User: Which surface of the MobA-like NTP transferase domain-containing protein from Clostridium does this minibinder cover?

Target: MLKNSCININAIILAAGNSSRFNGNKLLSIYNEKPLAMHIIEKSFEVGFKEIILVTQYNELKEMLKDKDIKIIRNCMSNKGISYSIKLGLKECRNCDGVMFLVCDQPYISYKTMKDLIEIFKENPDRIISSKYCGKLRNPNIFPKKYFKELLELNGDMGGKSIILNDLDNVLEYEIKNELEVLDIDTKEDLNKINTLI

Starting binder: MKSPSYLLIGGRMISLRELFKKARELYEEKYAGTEKNTPDGLNPFLFRVYVDFYIFMSKNPDSPNPAKDFEKIAKKILSE

Predicted starting complex, target first:
């Protein structure tokens, strides 16, 4: 039986950043009865990515996930900025048509949002698919393979948002409607904002 | 109110809310009046309990009483 080519999308989960205001390992802090990072990691297994790549400095995540279908790339230089984590994850991408970047400080991004982004990308495989909420660009985003060279050339704290802003004509926006999905956990004060929304 | 979170592991759905409540009580009971009884002391303890429980359940998917396993792990860590 002949089968058409499938659009293959990898996930790159960025779990190497720290917030100095959290006094230590924000992504390992228990939030809503799980380590902050595990919220998005566990969801990613159910989305249908070709491969899932986790970029992290935390051996504890490696130990928990070593028997899961996830590729774990160590980043011990998280102070080099998010661009370094992006580079490490992209170097592990083989034979994919695009990559979705996931950040661990947005624990409430839904399965539906991730699946909707993937479906839009499959229909538009040459375009960036970007999440948006109330006029502001948000994660997650999907980048087609043709942008991988630009992603590899990022420096310091520059992430994929700079590429999106410089090529808006080739961006399809996905509107997230639930504010909870886009809330970042950076400080203890951010926990209070989430509690008022739930 | 906010719905409780669950851990899906080994084909099982495990509610962690009451287990974490108990682990916090054990920690605060042991370190009452000491410099370790702070959020900075509590958080690493809870994370370590979660990690060890996660790994334990991955290796023991048929364990009959995860709530007892969780509590035993918490007590073991506190005895160190």
């Amino acid at each position: 039986m002949l089968k058409n080519s499938c659009i293959n999308i990898n996930a790159i989960i960025l779990a190497a950043g720290n917030s100095s205001r959290f006094n230590g390992n924000k992504l390992l802090s228990i939030y809503n009865e799980k380590p902050l990072a595990m919220h998005i990691i566990e969801k990613s297994f159910e989305v249908g990515f070709k491969e899932i790549i986790l970029v992290t400095q935390y051996n504890e995540l490696k130990e928990m996930l070593k028997d899961k279908d996830i590729k774990i790339i160590r980043n011990c230089m998280s102070n080099k900025g998010i661009s370094y984590s992006i580079k490490l994850g992209l170097k592990e991408c083989r034979n994919c048509d695009g990559v979705m970047f996931l950040v661990c400080d947005q624990p409430y991004i839904s399965y539906k949002t991730m699946k909707d982004l993937i479906e839009i990308f499959k229909e538009n495989p040459d375009r960036i698919i970007s999440s948006k909420y109330c006029g502001k660009l948000r994660n997650p985003n999907i980048f087609p393979k043709k942008y991988f060279k630009e992603l590899l050339e990022l420096n310091g704290d520059m992430g994929g948002k700079s590429i999106i802003l410089n090529d808006l004509d080739n961006v399809l926006e996905y509107e997230i409607k639930n504010e909870l999905e886009v809330l970042d956990i950076d400080t203890k004060e951010d926990l209070n904002k989430i509690n008022t929304l739930i | 109110m906010k719905s409780p979170s669950y851990l899906l592991i080994g084909g099982r759905m495990i509610s962690l809310r009451e287990l974490f409540k108990k682990a916090r009580e054990l920690y605060e009971e042991k370190y009452a009046g000491t410099e370790k009884n702070t959020p900075d002391g509590l958080n690493p303890f809870l994370f370590r309990v979660y990690v060890d429980f996660y790994i334990f359940m991955s290796k023991n998917p048929d364990s009959p009483n995860p709530a007892k396993d969780f509590e035993k792990i918490a007590k073991k860590i506190l005895s160190e």

Reply: It covers a target loop, including I30, N32, E33, K34 and P35, and neighbouring helices bearing M38 and M64. All structures and outcomes here are computed predictions, untested by experiment. Each candidate is compared with the parent sequence, the best design so far.

User: What happens with F47->L and Y54->R?

Reply: The pair is predicted to be severely damaging. In the parent sequence, F47 rests against target L28, P35 and E60, and Y54 against M38 and M64. The candidate cannot be placed reliably, perhaps because both rings are gone.

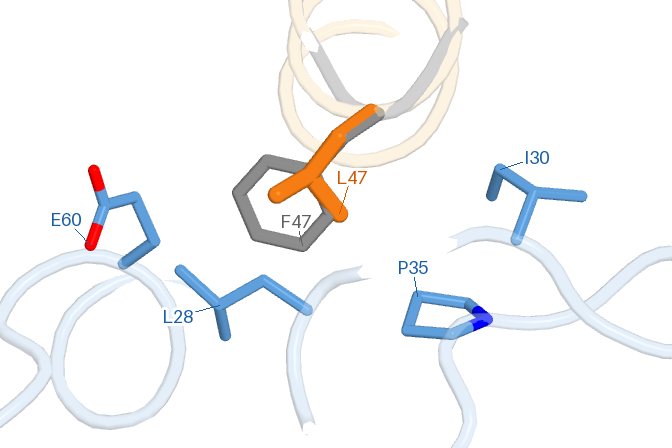
F47->L overlaid on the earlier pose, with the old side chain gray, the new orange, and target L28, I30, P35 and E60 blue. In every panel, a dashed line is a polar contact in that particular model; some don't hold up in repeat predictions, and the text doesn't count them.

User: And Y50->F with I55->A?

Reply: Heavy damage is predicted. Y50 ordinarily covers target I30, K34, P35 and M64, while I55 meets E63. Removing the hydroxyl and shortening the isoleucine leaves no dependable pose, and either could be responsible.

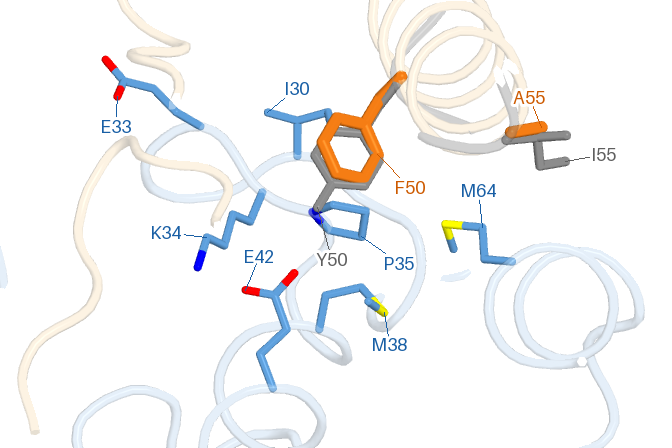
Y50->F and I55->A on the earlier pose, with target I30, K34, P35 and M64.

User: What about F20->Q and N43->T?

Reply: They are predicted to be damaging. F20 lies against target I30 and E33, and N43 hydrogen-bonds to the I30 backbone. Threonine may be too short for that bond, though the candidate's placement is uncertain.

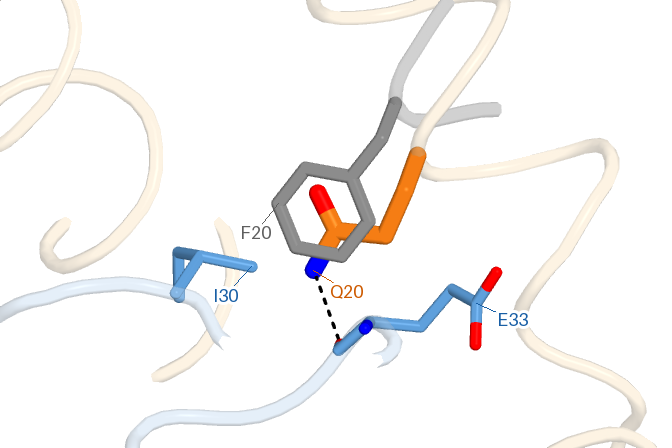
F20->Q beside target I30 and E33.

User: How do E28->R and P44->K fare?

Reply: They are predicted to be advantageous, and both enter the parent sequence. Neither position touches the target steadily before or after, and binder K2 loses contact with target I198, so the contacts do not explain the gain.

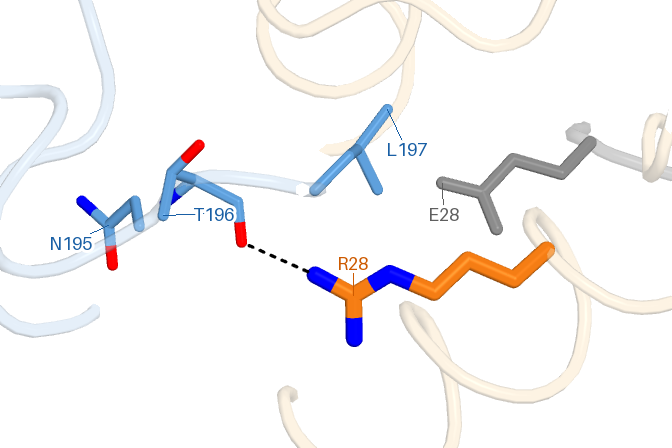
E28->R with target N195, T196 and L197.

User: What do K2->A and F20->N do?

Reply: A large advantage is predicted, and both are kept. K2 leans on target Y108 and I194, whereas alanine only grazes Y108 and I198. N20 replaces ring packing with hydrogen bonds to the backbone and side chain of target E33. A short amide plausibly suits this acidic loop residue, although its effect is not isolated.

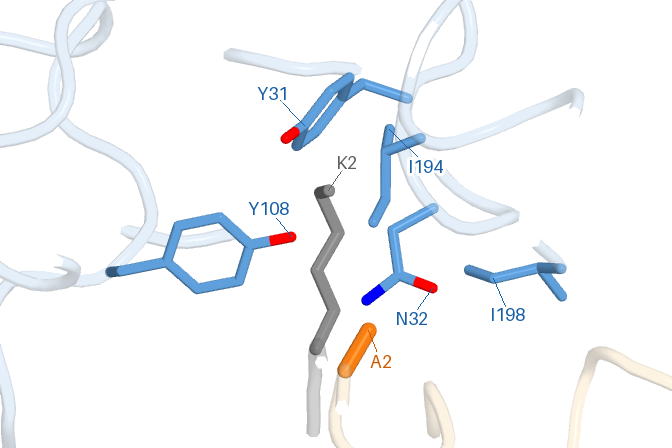
K2->A near target Y108, I194 and I198.

User: And L16->I with F47->E?

Reply: This candidate comes out as severely damaging, with no trustworthy pose. L16 normally contacts target E33 and K34, and F47 sits among L28, I30, P35 and E60. Glutamate there would put charge beside nonpolar groups and another acid, a likely mismatch.

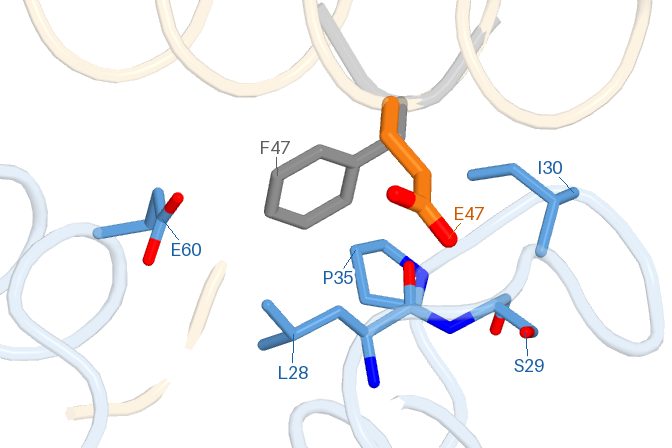
F47->E on the earlier pose, with target L28, I30, P35 and E60.

User: What of A2->Y and Y54->L?

Reply: They are predicted to be very damaging. A2 makes little contact, but Y54 spans target M38, M64 and L65. Leucine may cover that patch poorly, though no convincing pose emerges to show it.

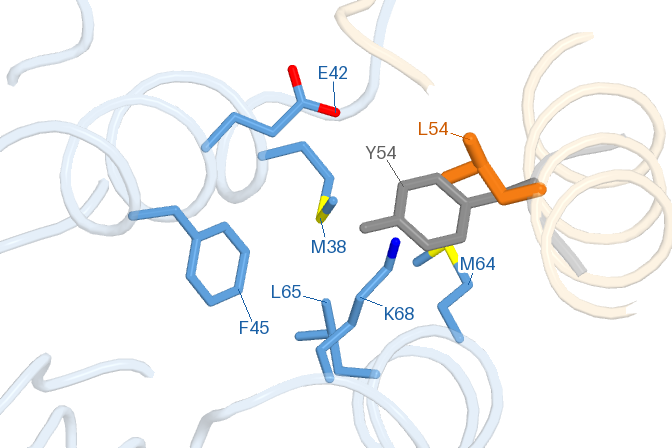
Y54->L on the earlier pose, with target M38, M64 and L65.

User: How about L8->A and R24->S?

Reply: These are predicted to be tolerated, without gain, so the parent sequence stays. L8's faint contact with target E42 disappears, as do R24's salt bridge to E33 and binder S3's backbone bond to N32. They appear dispensable here.

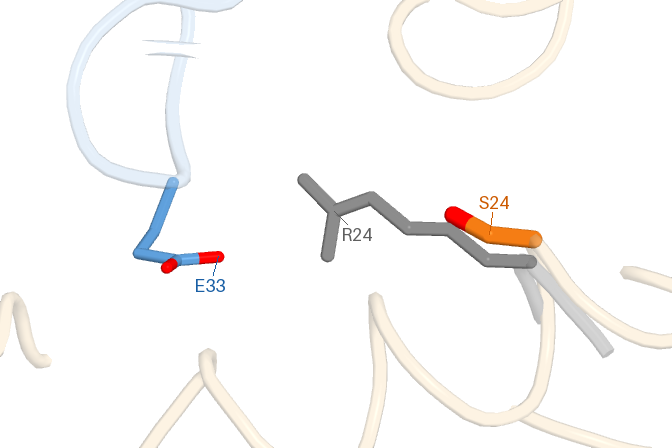
R24->S beside target E33.

User: And L7->R with G10->N?

Reply: Damage is predicted. L7 only skims target E42, and neither new residue makes lasting contact. However, binder S3, S5 and Y6 lose hydrogen bonds to target N32 and K34, suggesting that the segment sits less well along the loop.

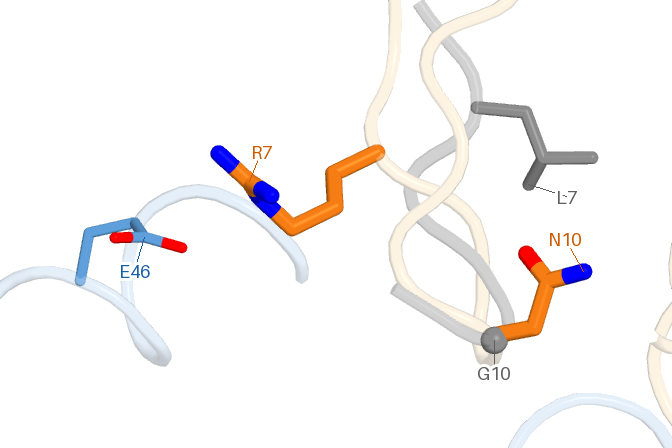
L7->R and G10->N with target E46, the old binder overlaid on the new pose.

User: What follows from S5->W and G10->Y?

Reply: The combination is predicted to be damaging. Tryptophan still touches target N32 and E33 but loses serine's hydrogen bond to the N32 backbone, and binder S3's bond goes too. Y10 merely brushes target D67 and K68, apparently too little to compensate.

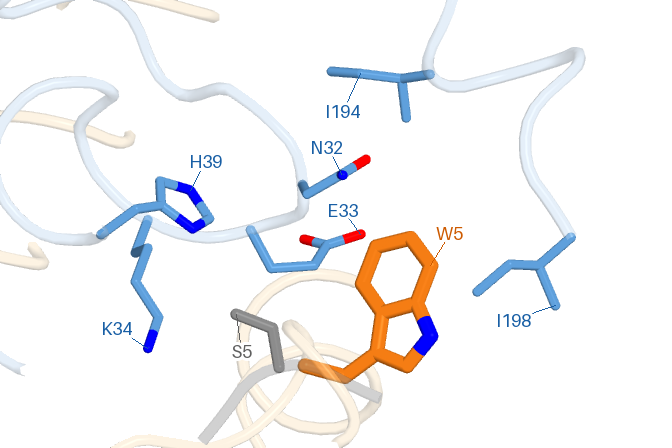
S5->W near target N32, E33 and K34.

User: What about A2->L and N20->L?

Reply: Together they are predicted to be strongly damaging. L2 gains packing against target Y108, L180 and I194, but the L20 side chain cannot hydrogen-bond to E33. Binder L16 and R24 also lose their loop contacts, suggesting that this polar network outweighs the added packing.

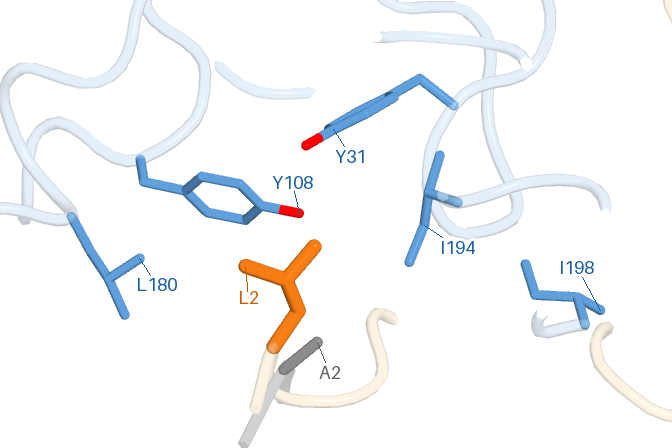
A2->L near target Y108, L180 and I194.

User: And N43->Y with I55->E?

Reply: Severe damage is expected, and the pose is unresolved. Bulky tyrosine may not fit where N43 bonds to the target's I30 backbone, while glutamate could be repelled by target E63, which I55 touches.

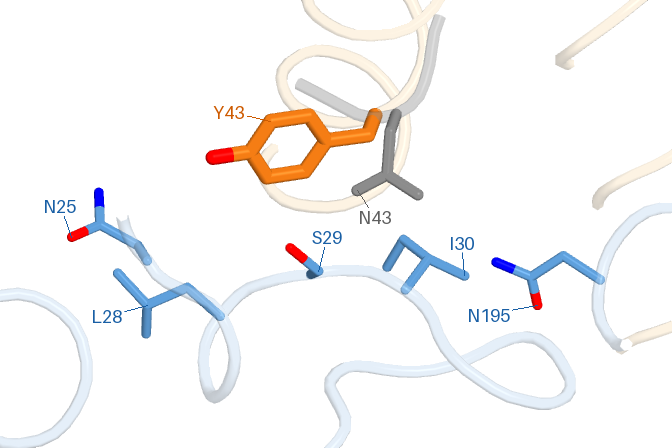
N43->Y beside target S29 and I30.

User: How do I55->L and S79->A compare?

Reply: They are predicted to be tolerated, with little change, and are not kept. Leucine, similarly nonpolar, contacts target M64 instead of E63. Binder position 79 has no steady target partner either way.

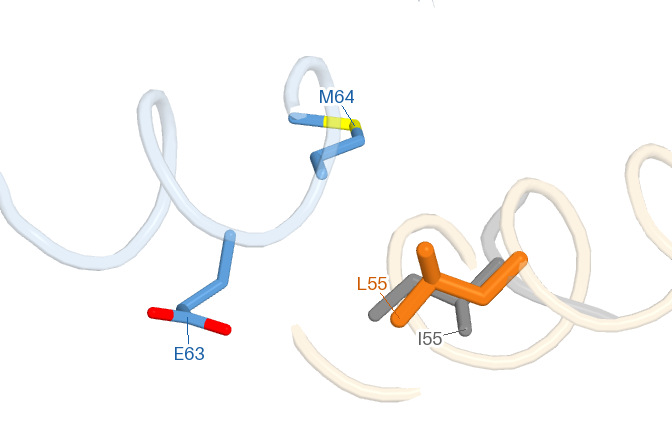
I55->L beside target E63 and M64.

User: What happens with A2->S and F47->V?

Reply: The pair is predicted to be advantageous and carries forward. Serine gives up alanine's faint contacts. Valine keeps target I30 but leaves L28, P35 and E60, while binder V51 picks up E60. A compact side chain may let the helix settle better, though either substitution could supply the gain.

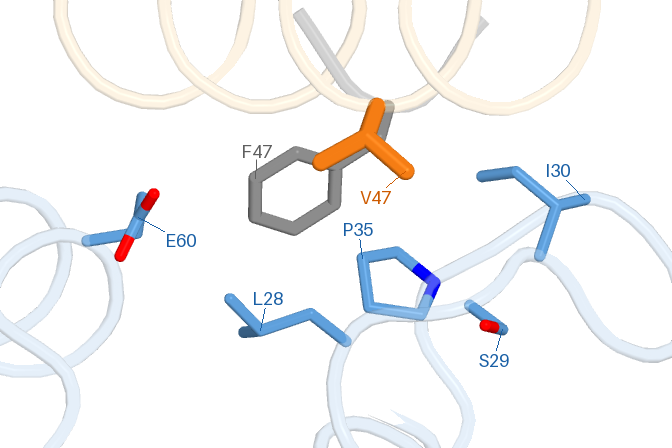
F47->V with target L28, I30, P35 and E60.

User: And S5->Q with Y54->D?

Reply: This is predicted to be highly damaging, with no reliable placement. S5 bonds to the target's N32 backbone, and Y54 now covers M38, M64, L65 and K68. Small, charged aspartate probably suits that largely nonpolar patch badly.

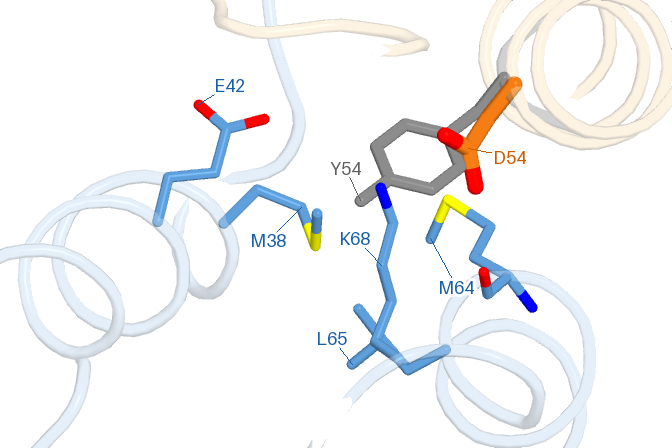
Y54->D on the earlier pose, with target M38, M64, L65 and K68.

User: What about S5->R and S58->R?

Reply: Major damage is predicted. S5 fits against target N32 and E33, while S58 scarcely reaches M64 and K68. Long arginines might crowd the loop or repel target K68, but the pose is too uncertain to tell.

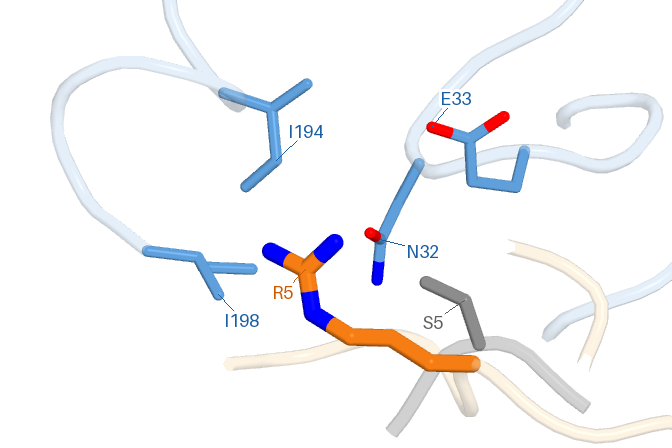
S5->R on the earlier pose, with target N32 and E33.

User: How do S3->K and L7->H fare?

Reply: They are predicted to be damaging. Lysine loses S3's light touch on target N32, while H7 gains a hydrogen bond to target K34. Binder S5 loses its hold on N32 and E33, seemingly a poor exchange.

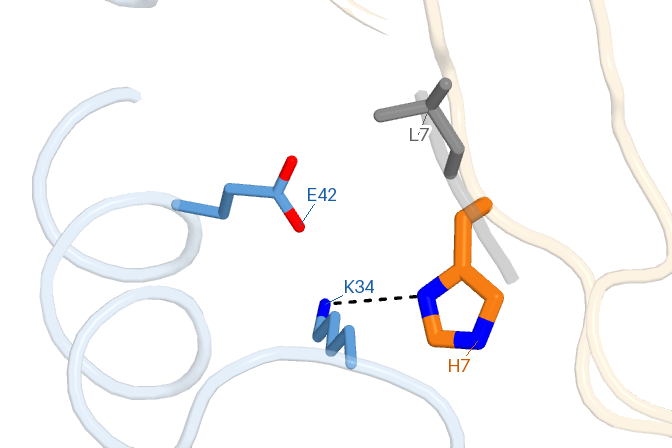
L7->H beside target K34 and E42.

User: And S3->A with Y50->F?

Reply: These are predicted to be severely damaging. S3 has little contact to lose, but Y50 hydrogen-bonds to target E42 and lies against K34, P35, M38 and M64. Phenylalanine touches only I30 and P35. The binder shifts, losing Y6's bond to target K34 and N20's to the E33 side chain. The missing hydroxyl is the likelier cause, though it is never removed alone.

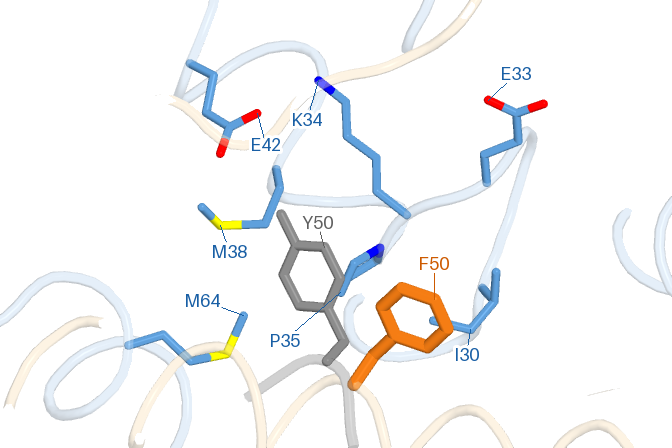
Y50->F with target I30, P35, M38, E42 and M64.

User: Which design is best overall?

Reply: The one carrying K2->S, F20->N, E28->R, P44->K and F47->V, predicted to be far better than the start: MSSPSYLLIGGRMISLRELNKKARELYREKYAGTEKNTPDGLNKFLVRVYVDFYIFMSKNPDSPNPAKDFEKIAKKILSE

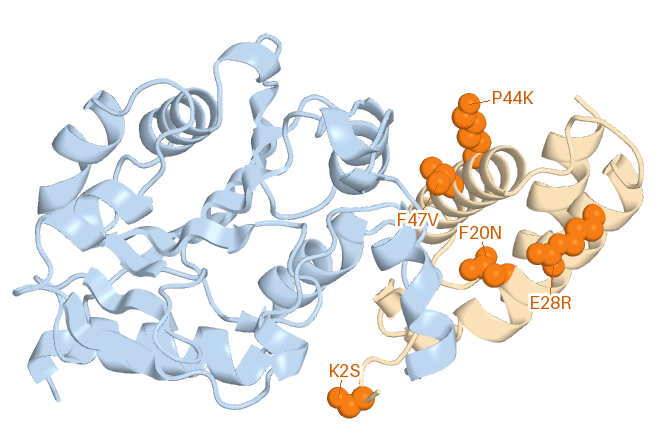
The final complex, with the target pale blue, the binder pale orange, and side chains differing from the start as orange spheres.

User: What does this target want from a binder?

Reply: Because substitutions come in pairs, individual preferences are inferred. Along the target loop, the predictions favor small hydrogen-bonding side chains: binder S5 at N32, N20 at E33 and N43 at the I30 backbone, supported by Y6's backbone bond to K34.

Over the target helices, they favor binder Y50 and Y54 covering M38 and M64, with Y50's hydroxyl reaching E42. Compact valine suits binder position 47, and isoleucine or leucine serves at 55. They disfavor bulk at binder positions 5 and 43, nonpolar side chains at 20, charge at 47, 54 and 55, and loss of the hydroxyl at 50.